# Side-chain changes in a nanobody directed at a plant protein

The target is an endonuclease/exonuclease/phosphatase domain-containing protein from Mesangiospermae.

Target sequence: MEERMEAIGNLVNQYSPDIIFFQLSKLRVENFMSKPFLKSSMGREICAAEIDVGSNKTLVVATSHLESLPPNSEKRVFQAKEALRFLEQFPNVIFGGDMNWDEYTDDDFPLGGDWTDAWAKLKGEPGWTYDTKSNTMLKGNRPLQKRLDRFICKLEDFRMMNVEMIGNEAIPDLSYRKNQKMVLPVFPSDHYGLILTISSNV

Starting nanobody sequence: ELQLVESGGGLVQAGGSLTVSCAASGRLSSFVTLGWSRQAPGKERELVAVISRGGNTNYADTVKGRFTISRDNAKNTLYLQMNSLKPEDTAMYYCAALRVTGRIYLYWGQGTQVTVSG

Co-folded model of the target and the binder:
Amino acid sequence: MEERMEAIGNLVNQYSPDIIFFQLSKLRVENFMSKPFLKSSMGREICAAEIDVGSNKTLVVATSHLESLPPNSEKRVFQAKEALRFLEQFPNVIFGGDMNWDEYTDDDFPLGGDWTDAWAKLKGEPGWTYDTKSNTMLKGNRPLQKRLDRFICKLEDFRMMNVEMIGNEAIPDLSYRKNQKMVLPVFPSDHYGLILTISSNV
Amino acid sequence: ELQLVESGGGLVQAGGSLTVSCAASGRLSSFVTLGWSRQAPGKERELVAVISRGGNTNYADTVKGRFTISRDNAKNTLYLQMNSLKPEDTAMYYCAALRVTGRIYLYWGQGTQVTVSG
Repeated sequence: MEERMEAIGNLVNQYSPDIIFFQLSKLRVENFMSKPFLKSSMGREICAAEIDVGSNKTLVVATSHLESLPPNSEKRVFQAKEALRFLEQFPNVIFGGDMNWDEYTDDDFPLGGDWTDAWAKLKGEPGWTYDTKSNTMLKGNRPLQKRLDRFICKLEDFRMMNVEMIGNEAIPDLSYRKNQKMVLPVFPSDHYGLILTISSNV
Repeated sequence: ELQLVESGGGLVQAGGSLTVSCAASGRLSSFVTLGWSRQAPGKERELVAVISRGGNTNYADTVKGRFTISRDNAKNTLYLQMNSLKPEDTAMYYCAALRVTGRIYLYWGQGTQVTVSG
């Protein structure tokens, strides 16, 4: 077990990728859905919650961890398309998660119609949510910098206002021993988190 | 115990300009996102402007081109410059701040009234 699990307790749950709304006074979850992907050797699924955000508007918040590893690209691409097809029925969707996506291996993420990648739309930076260079907890791991975690959105009644990376600082006064020679800082996770700000259009 | 205090509201003629300010009791640079919302009588609160930690800004379509959000980290003050004001801009204006330091904190001020007469 990686020592990050020992250090990440309740604090890491607060740094997990979450959706935050500046303009919300109350949120009420009305429905929860879970649907296994038709093609997965890893038991992957999409989970979604339908949220009443007031003023006769609903928002579907969905998450998934798509099929891992380069040899599973066909399954991962199929899963992405399956997820977007399922979510298309809803007017307002935020689909967030570890997409395991690499454009070199998988081609472009299969956005169509009104779907938008929030980071790509709002930022001019790479957005490496897995980054062995800046996340020094990962020192000794194979060098890699990838934007694996994404918000994929279709929003009829909202605007995306901002997206920020979070959990990209070491936890103060906490370290762990990776091996006999390495004592490393602890970060909230091996992936940085994202926080998306949306605003109702009315 | 962060406090946000808005000021600078008042009565202004249509076509005029006004700057509202938000003084923070803590460092503005510690917030991942700062913004201004407004609420007109009988209407829902509307987020009109945001500024990120890195200085990127975004605006609601209803104010784009007329309003400018800015900050002064040395003075711990967030600003909203409002130009070409319309009666429809009449509202209570609230500053907002989002901080992530182990927990997620969203702070609001008590608001400052802006009234635009035609």

All structures and effects on binding are computed, and none has been tested by experiment.

1. With N58D, A96R and G102H, predicted binding is greatly weakened relative to the starting design. Originally, the binder's N58 in CDR2 hydrogen-bonds to the backbone of target M161, while in CDR3 A96 rests against target F22 and G102 makes no steady contact. The variant cannot be placed reliably, perhaps because charges suit these largely nonpolar surroundings poorly.

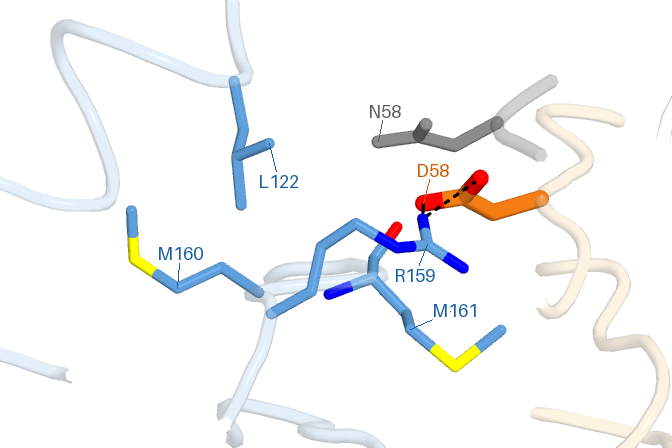
N58D with target R159, M160 and M161, showing the old side chain in gray, the new in orange and target residues in blue. Here and below, any dashes link polar atoms that lie close in one sampled model; the text goes by what most predictions agree on, which may be fewer bonds.

2. S52R with L98I is predicted to be strongly destabilizing for binding. S52 in CDR2 only grazes target K123, N162 and E164, whereas L98 in CDR3 lies against target F22 and I195. No dependable arrangement emerges afterwards. Arginine may be too bulky, or isoleucine's branching may spoil the hydrophobic fit.

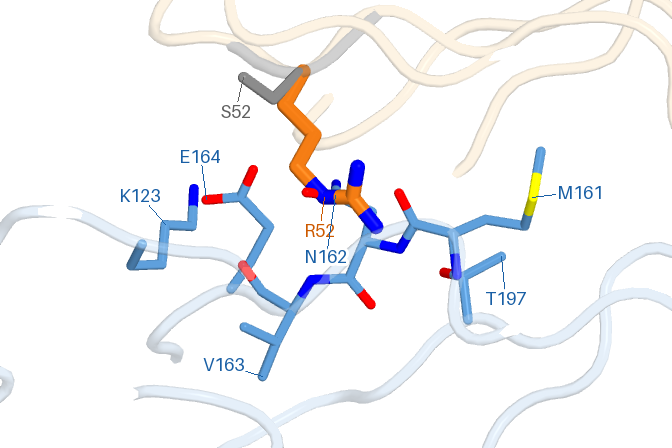
S52R, overlaid on the earlier pose, with target K123, N162 and E164.

3. Carrying T33S and V100L, the binder forms a much weaker modelled interaction than the starting design. T33 in CDR1 touches target F22 and hydrogen-bonds to target N162, and V100 in CDR3 meets target I166. Serine lacks threonine's methyl group and leucine needs more room than valine, but the variant's position is too uncertain to show whether either matters.

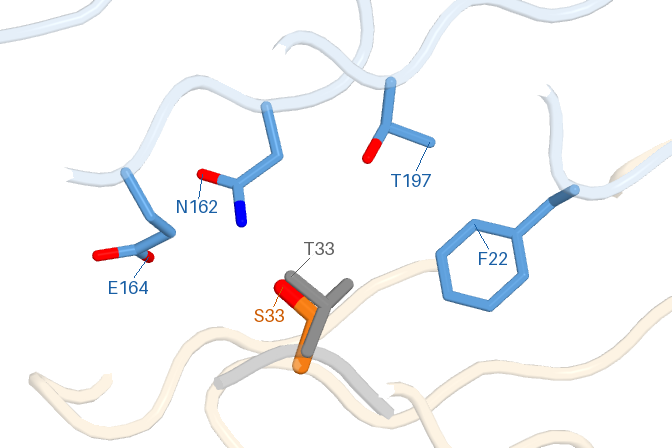
T33S, overlaid on the earlier pose, with target F22 and N162.

4. L34M and S52G are expected to make the binder stick more tightly, and both are carried forward. Residue 34 in CDR1 has no steady target contact before or after. G52 still brushes target N162 and E164, though no longer K123. These contacts do not explain the gain, although glycine might give CDR2 more room or flexibility.

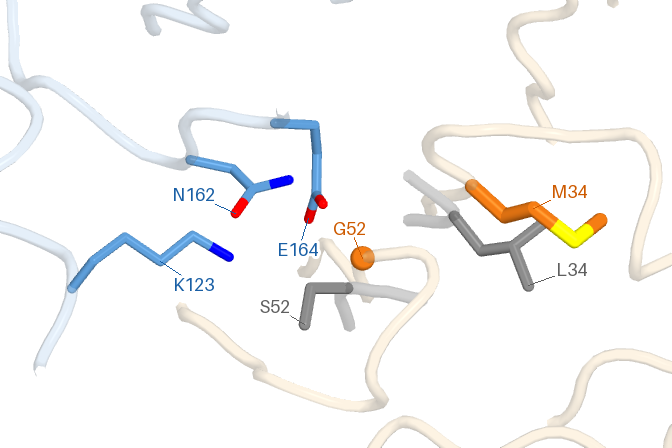
S52G and L34M with target K123, N162 and E164.

5. With T33V, R53Y and A96L, computed binding falls far below that of the best design so far. Binder T33 and A96 both contact target F22, and R53 in CDR2 skims target E164, N168 and E169. The variant finds no convincing placement. Leucine may crowd the target's phenylalanine, or tyrosine may fit the acidic patch poorly.

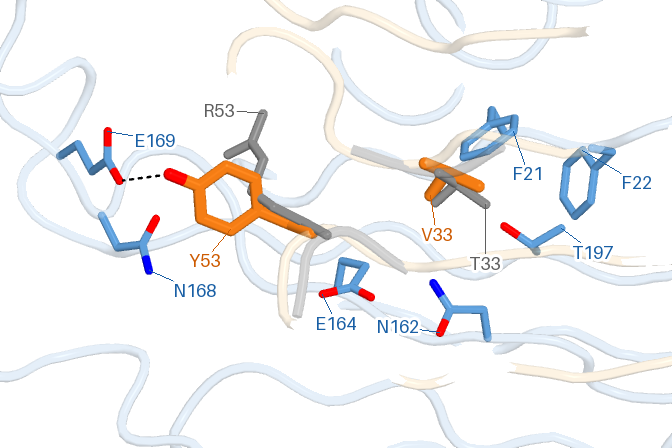
T33V and R53Y with target F22, E164, N168 and E169.

6. The predicted verdict on V32M, G52Y and L106M is a large destabilization of binding. Beforehand, V32 in CDR1 lightly touches target E164, I166 and I195, G52 lies near target N162, and L106 in CDR3 leans on target F22. The new contacts cannot be assigned, but a ring in place of glycine is a plausible source of crowding.

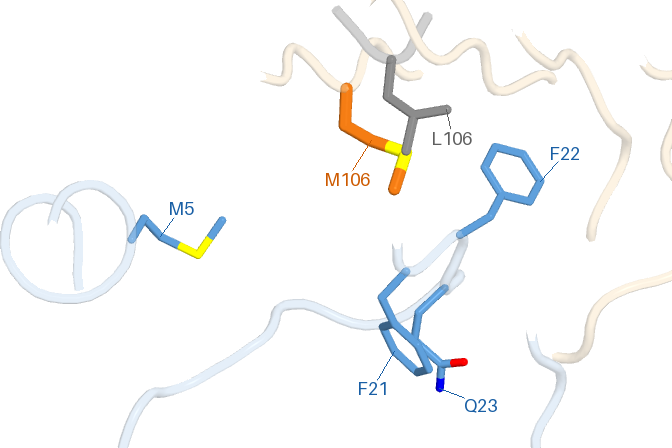
L106M with target M5, F21, F22 and Q23.

7. Carrying T33V and R53S, the binder roughly matches the best design so far in predicted strength, and the pair is not adopted. V33 keeps the contact with target F22, while S53 replaces arginine's glancing contacts with side-chain and backbone hydrogen bonds to target E164. New hydrogen bonds need not bring a net gain, since polar groups give up water to form them.

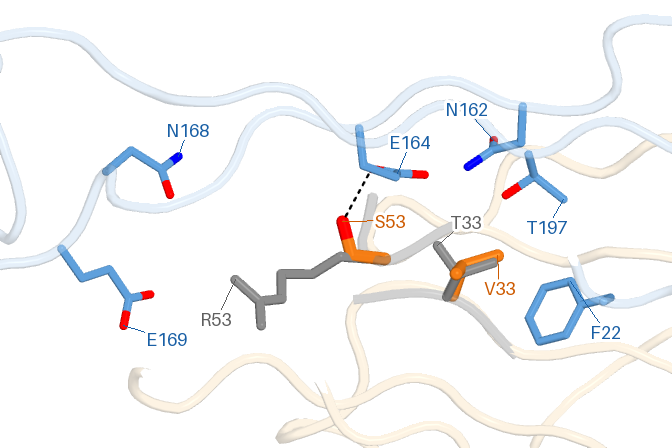
T33V and R53S with target F22, N162 and E164.

8. Put simply, N58D, A96Y and L98T make the binder stick far less tightly in the model. They replace residues that contact target M161 (N58), F22 (A96) and I20, F22 and I195 (L98), and no credible binding geometry remains. Added charge at 58, bulk at 96 and reduced hydrophobic surface at 98 could each contribute.

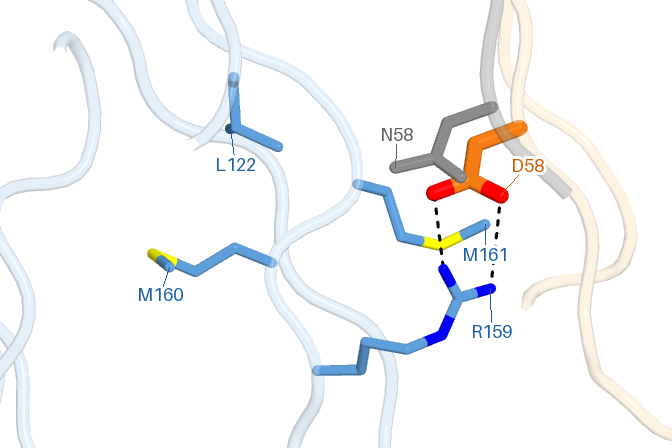
N58D with target L122, R159, M160 and M161.

9. With V32I and A96G, predicted binding is essentially unchanged, so the best design so far stands. The larger I32 settles against target E164, while G96 gives up alanine's contact with target F22. The effects may cancel, or both may be small. Binder position 96 appears to tolerate shrinking better than enlargement.

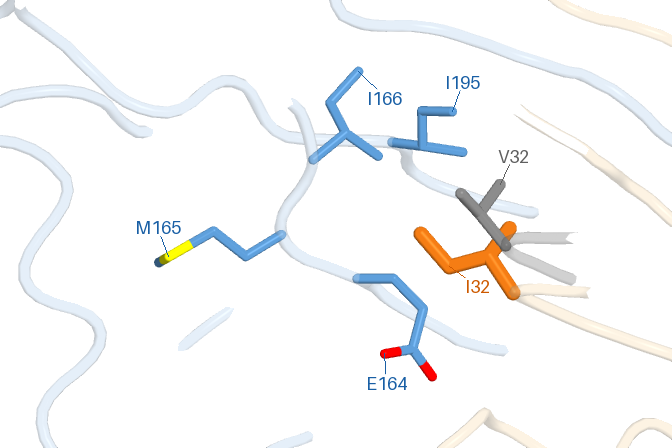
V32I with target E164, I166 and I195.

10. T33V, V50H and Y59D are computed to destabilize binding severely. In CDR2, V50 rests on target M161 and Y59 makes a backbone hydrogen bond to target R159, but the variant has no trustworthy placement. Since T33V, beside target F22, is tolerated in step 7, suspicion falls on the larger, polar histidine next to methionine or on the aspartate.

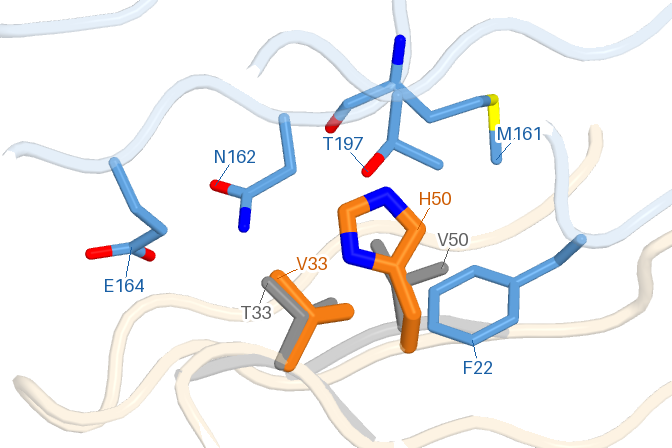
T33V and V50H, overlaid on the earlier pose, with target F22, M161 and N162.

11. Carrying G52E, R53Y and N56D, the binder has a far weaker predicted interaction than the best design so far. Before these CDR2 changes, G52 and R53 graze target E164, and N56 hydrogen-bonds to target K123 and N162. The resulting complex is too uncertain to read, though glutamate at 52 could both crowd and repel target E164.

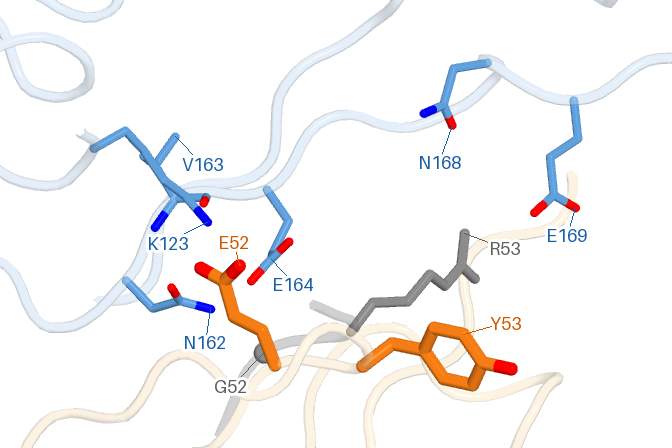
R53Y and G52E, overlaid on the earlier pose, with target K123, E164 and E169.

12. T33S, N56H and N58W are expected to make the binder hold much less tightly. The original residues engage target F22 (T33), K123 and N162 (N56), and M161 (N58), whereas the variant has no well-defined position. Bulky rings may be unable to reproduce the hydrogen bonds of the compact asparagines, although the serine may also cost something.

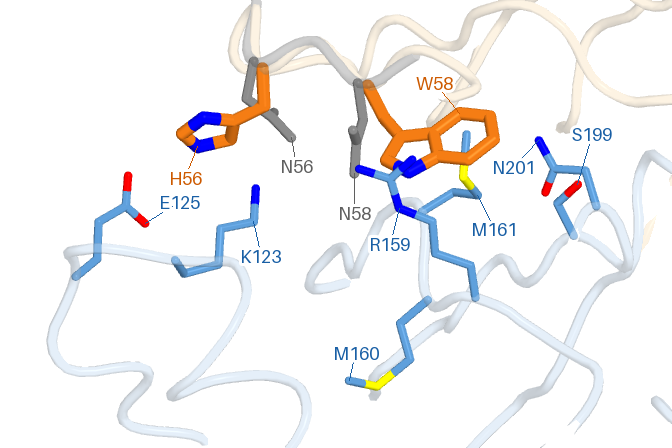
N56H and N58W, overlaid on the earlier pose, with target K123, R159 and M161.

13. With T33V and N56D, predicted binding improves, and both changes are kept. V33 contacts target N162 as well as F22, and the neighbouring binder V32 now rests against target E164. D56 retains the hydrogen bond to target N162 and forms a salt bridge with target K123, which plausibly outweighs the nearby like charge of target E164. Neither change is tested alone, and both also occur in poor variants, where their companions may have masked a benefit.

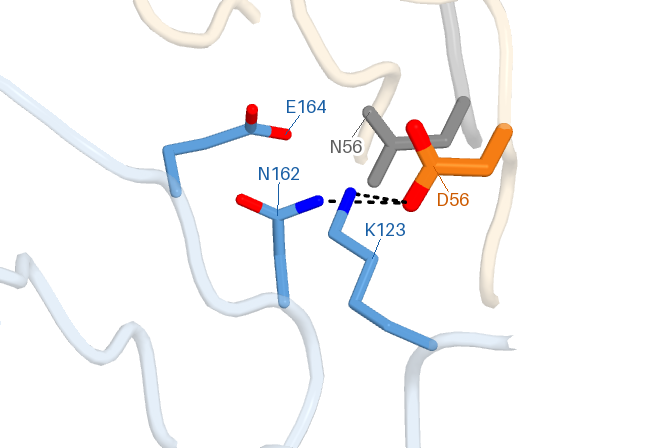
N56D with target K123, N162 and E164.

14. S30D, G54S and Y59F are predicted to be stabilizing for binding and are carried forward. Residue 30 in CDR1 has no steady target contact in either form. In CDR2, S54 hydrogen-bonds to target K123 and E164, where glycine made no lasting contact. F59 makes a backbone hydrogen bond to target R159, which tyrosine only brushes in the preceding design. The binder also shifts, losing the bond from D56 to target N162 and the close fit of V100 against target I166. The new polar contacts may more than repay these losses.

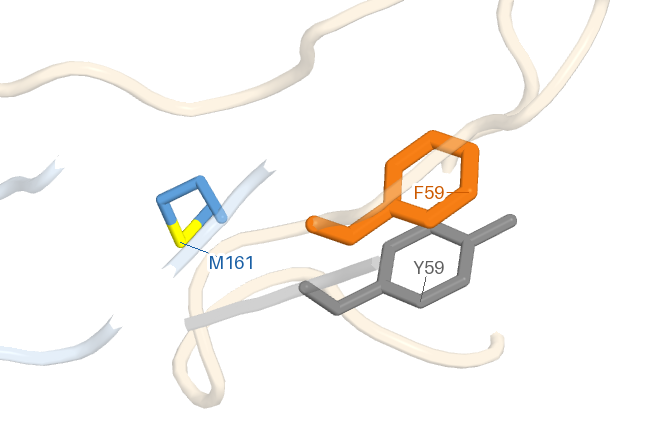
Y59F with target M161.

15. Carrying G52K and S54R, the binder forms a much weaker computed interaction than the best design so far. G52 lies at the edge of target N162 and E164, and S54 bonds to target K123 and E164. The variant cannot be positioned with confidence. Long, positive side chains may lack room here and repel target K123, despite the acid nearby.

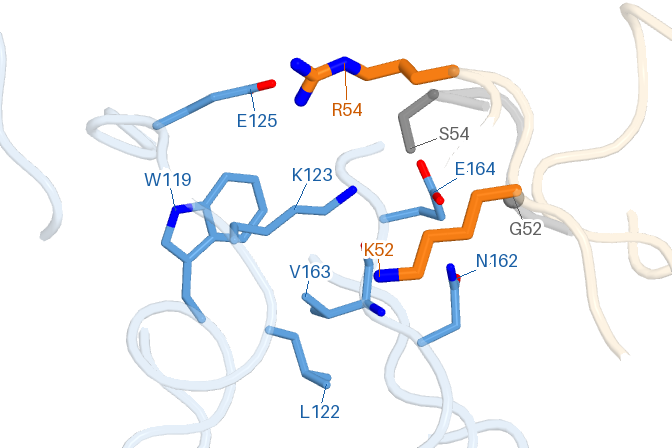
S54R and G52K, overlaid on the earlier pose, with target K123, N162 and E164.

16. V32Q and V100S are predicted to make the binder stick less tightly and are not kept. Q32 retains contact with target I166 but loses E164, while S100 closes against I166. As the binder shifts, its V33 meets target F22, and its R53 gains a backbone hydrogen bond to target E164 and a salt bridge with E169. However, binder V50 leaves target N162, and S54 loses its bond to target K123 and its backbone bond to E164. These losses may outweigh the gains.

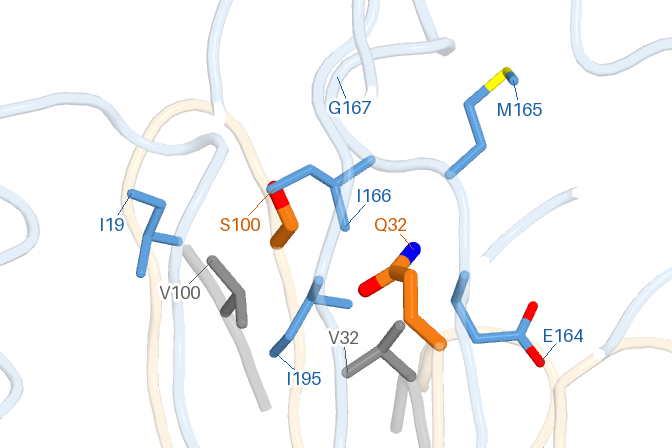
V32Q and V100S with target I19, E164, I166 and I195.

The best design overall comes from step 14 and carries S30D, T33V, L34M, S52G, G54S, N56D and Y59F. It is predicted to bind far better than the starting design, with moderate confidence in the modelled interface.

Final sequence: ELQLVESGGGLVQAGGSLTVSCAASGRLSDFVVMGWSRQAPGKERELVAVIGRSGDTNFADTVKGRFTISRDNAKNTLYLQMNSLKPEDTAMYYCAALRVTGRIYLYWGQGTQVTVSG

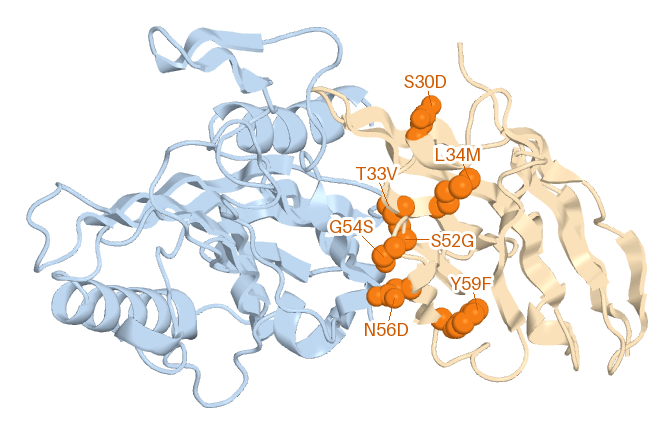
The whole final complex, with the target pale blue, the binder pale orange and side chains that differ from the start as orange spheres.

The predictions favor compact polar residues in CDR2: serine at 54 for target K123 and E164, aspartate at 56 for target K123, and asparagine at 58 for target R159 and M161, with glycine at 52. Target R159 also takes a backbone hydrogen bond from binder F59 and a salt bridge from D61. Elsewhere, binder R103 pairs with target E6, and framework S37 and E44 hydrogen-bond to target Q23 and S55, respectively.

Aliphatic binder residues supply most of the remaining interface. V32 meets target E164 and I166, L47 and V50 cover target M161, L98 and L106 share target F21, and I104 lies against target G9 and I19. The predictions disfavor large residues at binder positions 52 and 96, tyrosine at 53, serine at 33, and aspartate or tryptophan at 58. Each warning rests on combined changes, and the one most often repeated is against bulk at 52.